Interviewer: Which surface does this nanobody cover on its target, small ribosomal subunit protein bS6 from Chloroflexota?

The target sequence is: MVAQRVRDYEMVIILSPEATEDELTGILDRVDGWITERGGEIKERDIWGLKRFAYPIKKFMEGNYSLTTFKIDVGMAQDLDRYLKSSEDILRALVVKL

The starting nanobody is: QVQLQESGGGSVQPGGSLTLSCAASGYSISKYDMGWFRQAPGKENEGVAAIYSRSGSTTYADSVKGRFTISRDNAKDTVYLRMNSLKPEDTAIYYCASAFMSNLRDYIPLYWGQGTQVTVSS

Structure prediction before any mutation:
Amino acid sequence: MVAQRVRDYEMVIILSPEATEDELTGILDRVDGWITERGGEIKERDIWGLKRFAYPIKKFMEGNYSLTTFKIDVGMAQDLDRYLKSSEDILRALVVKL
Amino acid sequence: QVQLQESGGGSVQPGGSLTLSCAASGYSISKYDMGWFRQAPGKENEGVAAIYSRSGSTTYADSVKGRFTISRDNAKDTVYLRMNSLKPEDTAIYYCASAFMSNLRDYIPLYWGQGTQVTVSS
């Protein structure tokens, strides 16, 4: 039996400034669902709202920031990072082990 | 509302020392990774040092290891960069930032200071 390596993480997601509130929620819910479907646990979502960037991201000077804290297996966290970076509706994401 | 303000920059001869400070206002730094970044004329922004909020561990660019020390005082909401054995190559504008950081090259900045000039010349 292989022991689970569940750890605490946070992820920062930056979404289009042009997205509606419903679109923002839908994208964040999709990502949370990706985590829970793989045995993860969402602990807290903190919506920071629209913030200006220090430099342009995909030609935008601002974006919608959110912070989510969660638990997931270490291997799945690596898969999450790839999933986020391949998602066309996400401007920038970062997964950080806590 | 949130501000980071760097201070302690100046001119110094090679081999000299300076200590930079970064004071936060309207903001508690205790929950965030903090970093020092620099931009020399004609060069891109370079991560210099970071201190991680959860672990308290520090990381440094190879070019400054052994010479620079980052520290934080959460009671004063202040981050420091003690710079020893300064070289002309250290000449740059130094910026303090709060961020979410994986490393000095992979981070999302939240707030930046306005910068403080460090000049190392004879």
């Amino acid at each position: 039996m292989v022991a689970q390596r569940v750890r605490d993480y946070e992820m920062v997601i930056i979404l289009s400034p042009e997205a509606t509130e419903d679109e923002l929620t839908g994208i964040l819910d999709r990502v949370d669902g990706w985590i829970t479907e793989r045995g993860g646990e969402i602990k807290e979502r903190d919506i920071w709202g629209l913030k200006r960037f220090a430099y342009p991201i995909k030609k935008f000077m601002e974006g919608n920031y959110s912070l989510t804290t969660f638990k997931i297996d270490v291997g799945m966290a690596q898969d999450l990072d790839r999933y986020l970076k391949s998602s066309e509706d996400i401007l920038r994401a970062l997964v950080v082990k806590l | 509302q949130v501000q980071l303000q760097e201070s302690g920059g100046g001119s110094v001869q090679p081999g000299g020392s300076l200590t930079l400070s970064c004071a936060a206002s309207g903001y508690s730094i205790s929950k965030y990774d903090m970093g020092w970044f620099r931009q020399a004329p004609g060069k891109e922004n370079e991560g210099v040092a970071a201190i991680y909020s959860r672990s308290g561990s520090t990381t440094y660019a190879d070019s400054v290891k052994g010479r620079f020390t980052i520290s934080r005082d959460n009671a004063k909401d202040t981050v420091y960069l003690r710079m020893n054995s300064l070289k002309p190559e250290d000449t740059a504008i130094y910026y303090c930032a709060s961020a979410f950081m994986s490393n000095l090259r992979d981070y999302i900045p939240l707030y930046w200071g306005q910068g403080t000039q460090v000049t190392v010349s004879s």

Designer: It covers a face built mostly of beta strands, where the target's nonpolar V12, I14, L67 and L94 are joined by aromatic W48 and Y65 and charged E10 and R92. The nanobody reaches it mainly through its third binding loop, CDR3. Numbering runs sequentially along each chain, with no antibody scheme. All the structures and binding effects here come from computational prediction, and none is measured.

Interviewer: What does R54→S do in the binder's CDR2?

Designer: Predicted binding is essentially unchanged. The arginine rests against target L98, which the shorter serine hardly reaches. That contact seems to matter little, and the starting design remains the current lead.

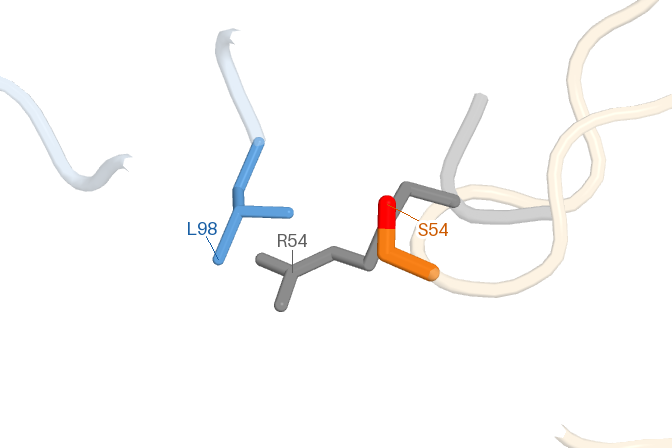
R54→S beside target L98, with the old side chain gray, the new one orange and target residues blue. The close-ups each come from a single predicted structure, whose polar contacts are dashed; some don't hold up in repeat predictions, and the text doesn't count them.

Interviewer: And Y32→P, in CDR1?

Designer: It makes no real difference to predicted binding, so it is not kept. The tyrosine lies against target W48, but the proline mutant cannot be placed reliably, so the contacts don't explain why it is tolerated.

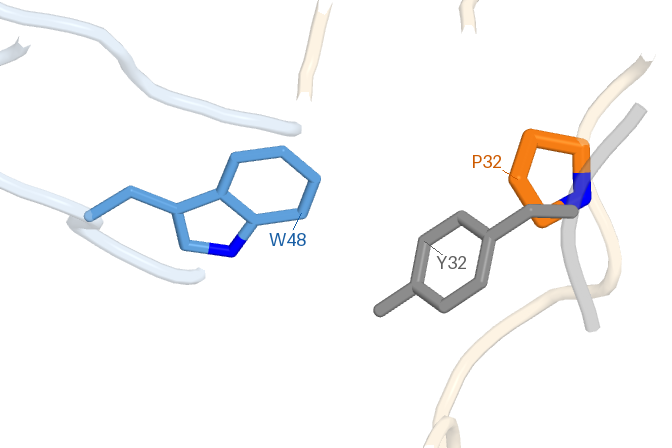
Y32→P with target W48.

Interviewer: How does F100→L/I108→K fare in CDR3?

Designer: This is a poorer predicted binder. In the current lead, F100 touches target E10, V12, W48 and L67, while I108 nestles among target V12, I14, Y65, R92 and L94. The mutant's pose is uncertain. Burying a lysine in that mostly nonpolar patch could be costly, but neither mutation can be blamed separately.

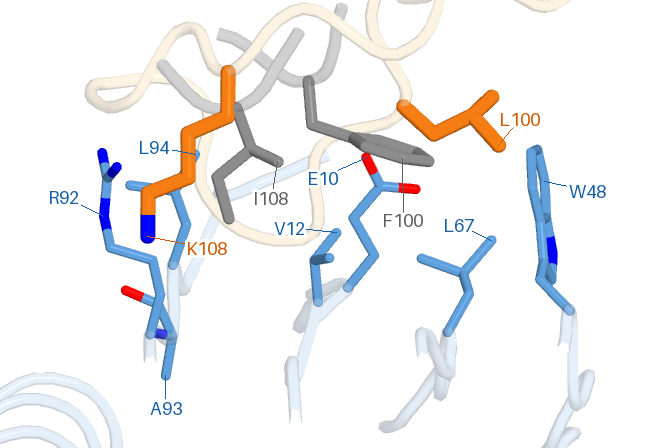
F100→L/I108→K laid onto the earlier design's pose, with target E10, V12, W48, L67, R92 and L94.

Interviewer: What about I108→E alone?

Designer: Predicted binding is reduced. There is no dependable pose for the glutamate, but I infer that the isoleucine's greasy surroundings suit a charge poorly, even with the target's positive R92 nearby.

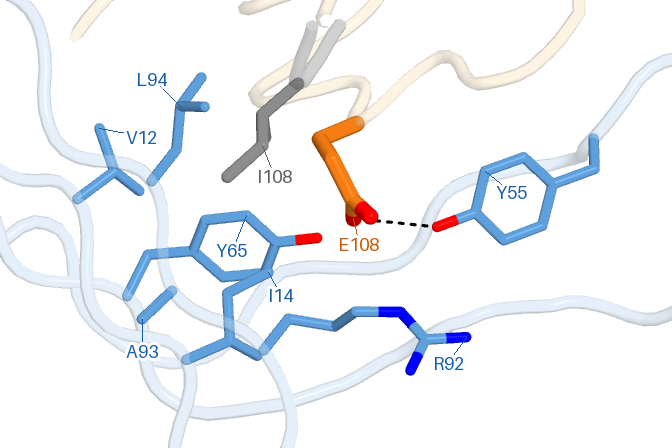
I108→E with target V12, I14, Y65, R92 and L94.

Interviewer: And Y107→T/I108→A, in the same loop?

Designer: The pair gives a predicted loss, leaving the starting design as the current lead. Binder Y107 has a backbone hydrogen bond to target R92, and the mutant's placement is too doubtful to tell whether it survives. Alanine probably gives up much of the isoleucine's packing, though the threonine may also contribute.

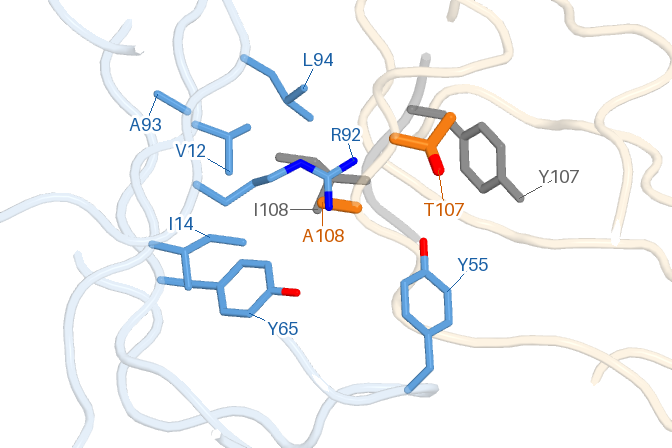
Y107→T/I108→A with target V12, I14, Y65, R92 and L94.

Interviewer: What happens with P109→L, one position along?

Designer: Predicted binding is improved, and this mutant becomes the current lead. Proline only grazes target Y65, and leucine grazes both A54 and Y65. Elsewhere, the binder's framework W112 gains contact with target F53, while binder L110 loses contact with Y65. Since leucine itself touches so little, removing proline's backbone constraint may be what lets the loop settle better.

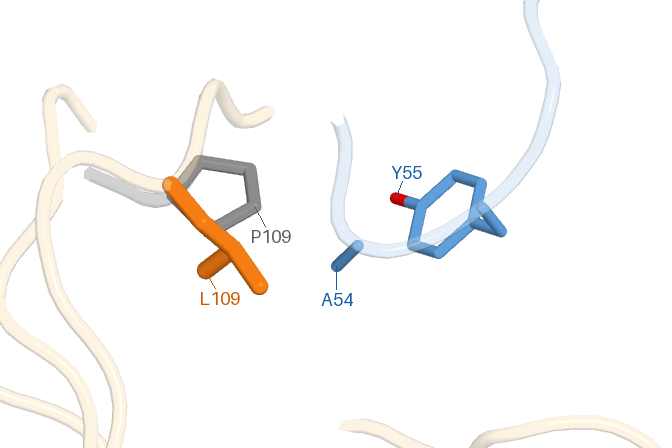
P109→L with target A54 and Y55.

Interviewer: How about M101→Y, also in CDR3?

Designer: That is a predicted loss, so methionine stays. It makes only glancing contact with target L94 and V96. A rigid ring may not fit where a flexible chain does, but without a trustworthy mutant pose that is conjecture.

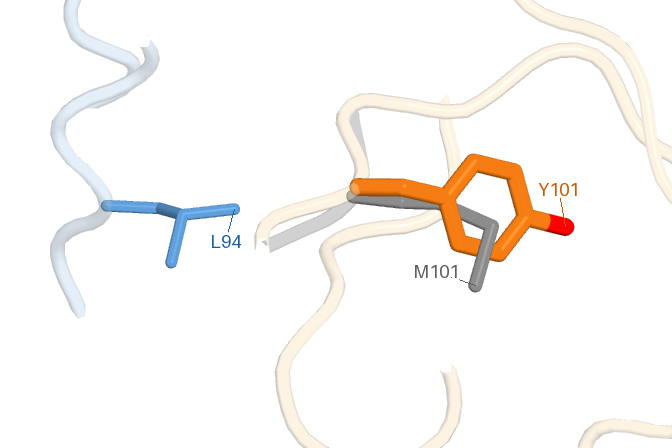
M101→Y with target L94.

Interviewer: What does D106→R do in that loop?

Designer: It makes a far poorer predicted binder and is dropped. The aspartate forms a salt bridge with target R92, whereas the arginine's position is unresolved. Reversing the charge plausibly turns attraction into repulsion, and adds bulk too.

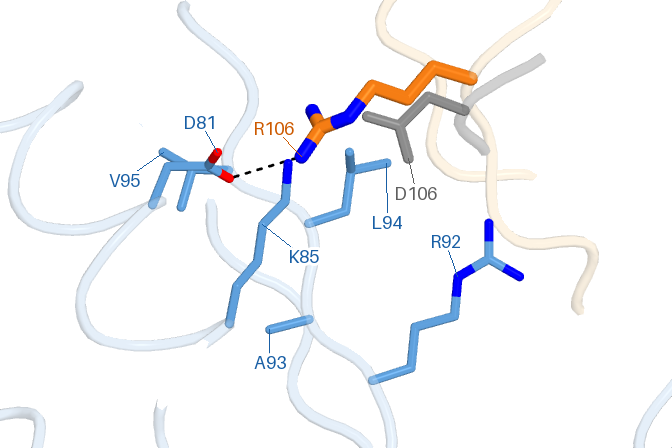
D106→R with target D81, K85, R92 and nearby strand residues.

Interviewer: And F100→R?

Designer: This brings a predicted gain and joins L109 in the current lead. Arginine keeps the contacts with target E10 and V12, trades W48 and L67 for V96, and forms a salt bridge with E10. Its hydrocarbon stem and charged tip appear to suit this mixed patch.

The loop's other contacts shift too. Binder L109 and L110 gain backbone hydrogen bonds to target Y65 and K51 respectively, binder Y111 meets target W48, and binder D106 loses its bridge to R92. The benefit may therefore extend beyond the new charge pair.

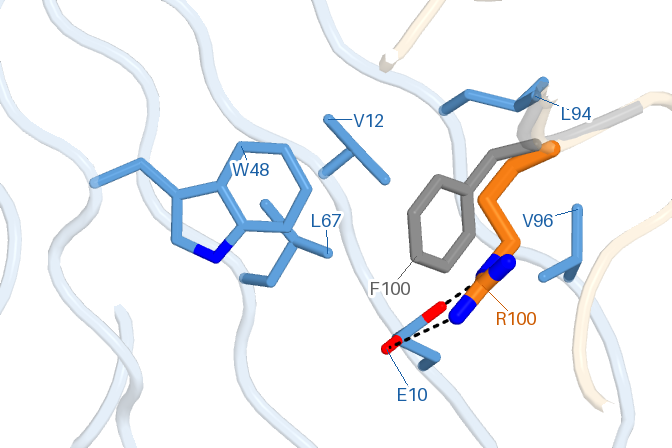
F100→R with target E10, V12, W48, L67, L94 and V96.

Interviewer: What comes of L110→I in CDR3?

Designer: Predicted binding is reduced, and leucine is retained. Both residues lie against target W48 and Y65, but isoleucine touches K51 without the backbone hydrogen bond. Binder D106 switches its salt bridge from target K85 back to R92, while binder R100 and I108 lose target V96 and A93 respectively. Branching next to the backbone may disturb how the loop sits.

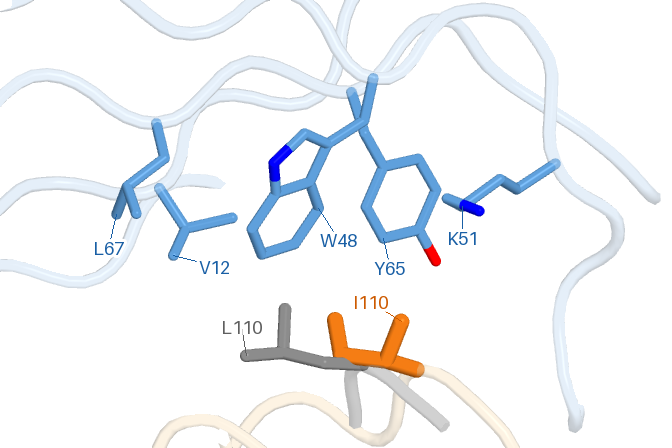
L110→I with target V12, W48, K51, Y65 and L67.

Interviewer: Back in CDR1, what about Y32→E?

Designer: The mutant is a better predicted binder, so E32 is carried forward. In this background neither tyrosine nor glutamate keeps a consistent hold on the target, and the contacts leave the gain unexplained.

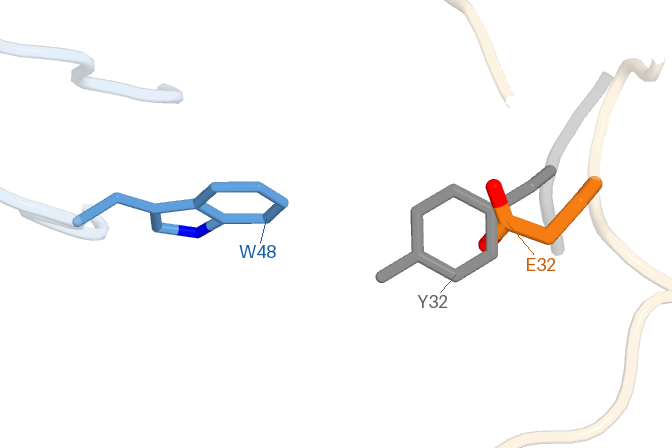
Y32→E with target W48.

Interviewer: And S53→Y/A99→V, in CDR2 and CDR3?

Designer: Together they improve predicted binding, and both enter the current lead. Neither position engages the target steadily before or after, and binder R54 loses a hydrogen bond to the backbone of target L98. An indirect effect on loop shape is possible, but I cannot credit either mutation alone.

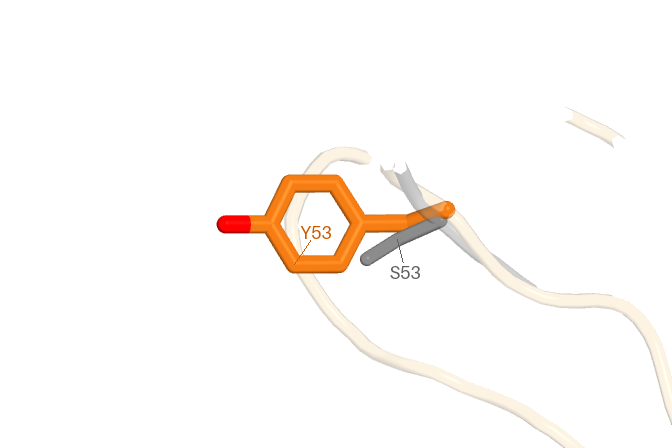
S53→Y, with no target residue close enough to be drawn.

Interviewer: What if position 100 now reverts, with R100→F?

Designer: Predicted binding is about the same, so arginine stays. Phenylalanine gives up the salt bridge but spreads over target E10, M11, V12, L67, L94 and V96, and binder R54 now pairs with E10. Binder D106 loses its bridge to target K85, and binder I108 loses Y65 and A93. Broader packing and the substitute bridge may compensate, which suggests that arginine's earlier advantage depends on the surrounding sequence.

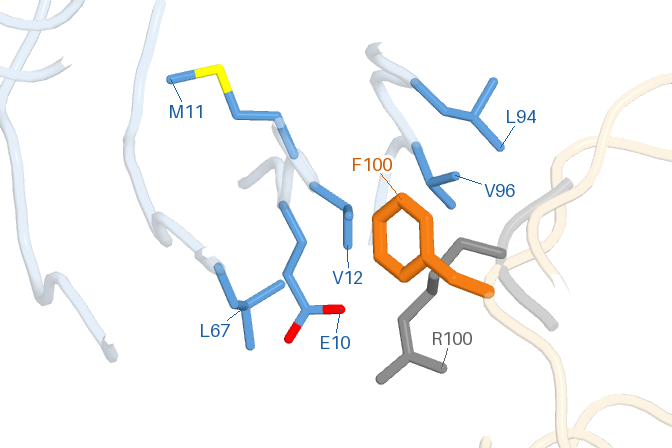
R100→F with target E10, M11, V12, L67, L94 and V96.

Interviewer: How does L110→G turn out?

Designer: The predicted loss is large. Glycine retains neither leucine's contacts with target W48 and Y65 nor its hydrogen bond to K51. Binder R100, I108 and L109 also lose target V12, A93 and Y55 respectively. Leucine looks like an anchor for the loop, and glycine's flexibility may compound its removal.

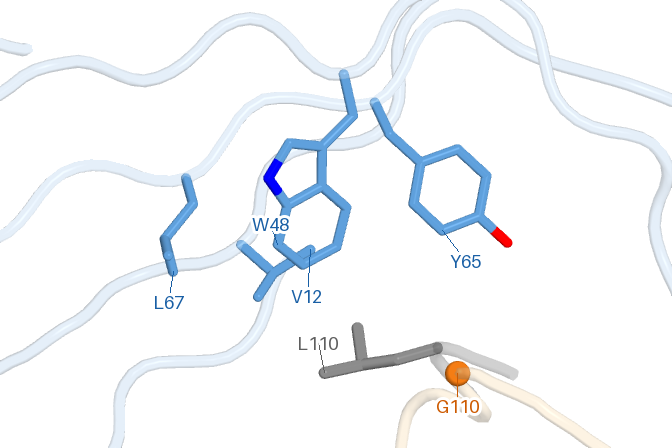
L110→G with target V12, W48, Y65 and L67.

Interviewer: And R100→V?

Designer: Valine makes a poorer predicted binder. It still touches target V12 and V96 but no longer reaches E10. Binder I108 loses target Y65, and binder L109 loses both its Y55 contact and its hydrogen bond to Y65. Given that phenylalanine is tolerated, insufficient reach seems a likelier cause than lost charge alone.

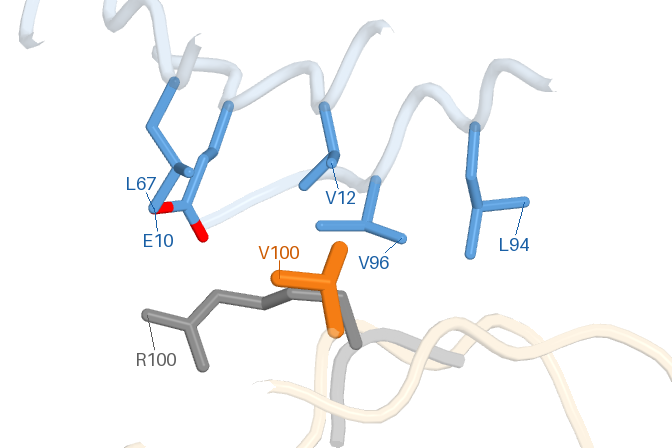
R100→V with target E10, V12, L67, L94 and V96.

Interviewer: What does Y111→F do at the end of CDR3?

Designer: It leaves predicted binding effectively unchanged, and the current lead keeps tyrosine. Either ring leans on target W48, so the hydroxyl appears dispensable.

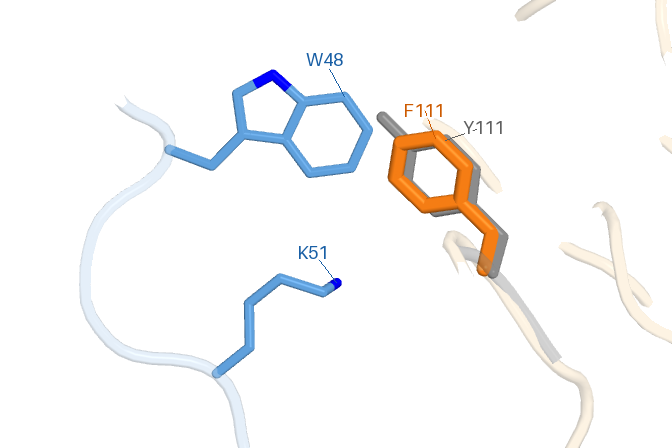
Y111→F with target W48 and K51.

Interviewer: And R100→A/L110→I?

Designer: Predicted binding is sharply reduced. Alanine keeps only target V12, and isoleucine only W48, so the E10 salt bridge and K51 hydrogen bond both disappear. Binder I108 and L109 also lose their links to target Y65, and L109 its contact with Y55. The drop exceeds that of L110→I alone, which hints that alanine adds to it, although the backgrounds differ.

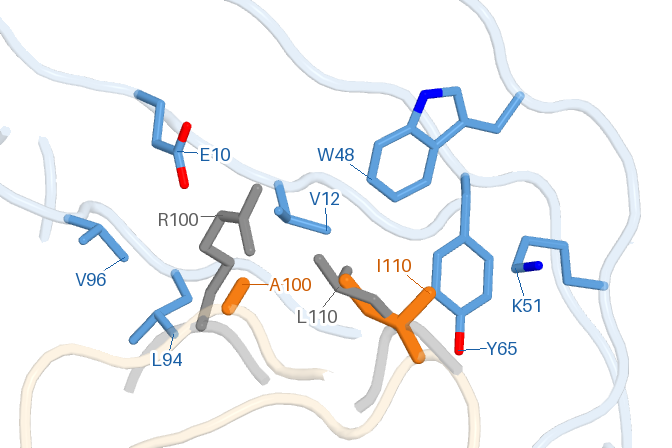
R100→A/L110→I with target E10, V12, W48, K51, Y65 and V96.

Interviewer: Which design comes out best overall?

Designer: The one carrying Y32→E/S53→Y/A99→V/F100→R/P109→L. It is a far better predicted binder than the start, and its interface is modelled with confidence.

Its sequence is: QVQLQESGGGSVQPGGSLTLSCAASGYSISKEDMGWFRQAPGKENEGVAAIYYRSGSTTYADSVKGRFTISRDNAKDTVYLRMNSLKPEDTAIYYCASVRMSNLRDYILLYWGQGTQVTVSS

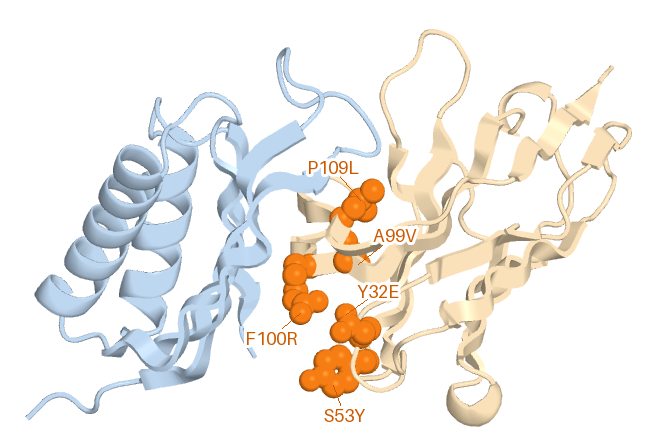
The whole final complex, with the target pale blue, the binder pale orange and side chains that differ from the start as orange spheres.

Interviewer: So what does this target want from a binder?

Designer: The predictions favor a CDR3 that lays nonpolar side chains across the strands. Binder I108 fills the patch around target V12, I14 and L94, binder L110 meets target W48 and Y65, and either tyrosine or phenylalanine at 111 also covers W48. Backbone hydrogen bonds from binder 107, 109 and 110 secure this stretch, with leucine preferred over proline at 109. Alongside, the binder's framework W112 covers target K51 through A54.

At binder position 100 they favor a large side chain, either arginine pairing with target E10 or, in the final background, phenylalanine. At 106 they favor aspartate over arginine, and it ends up paired with target K85 despite the like charge of D81 nearby. Binder E32 and the Y53/V99 pair are favored without an evident contact to explain it.

The changes to avoid in the binder, by these predictions, are a charge at 108 and probably a small residue there, arginine at 106, tyrosine at 101, a short side chain at 100, and glycine or isoleucine at 110.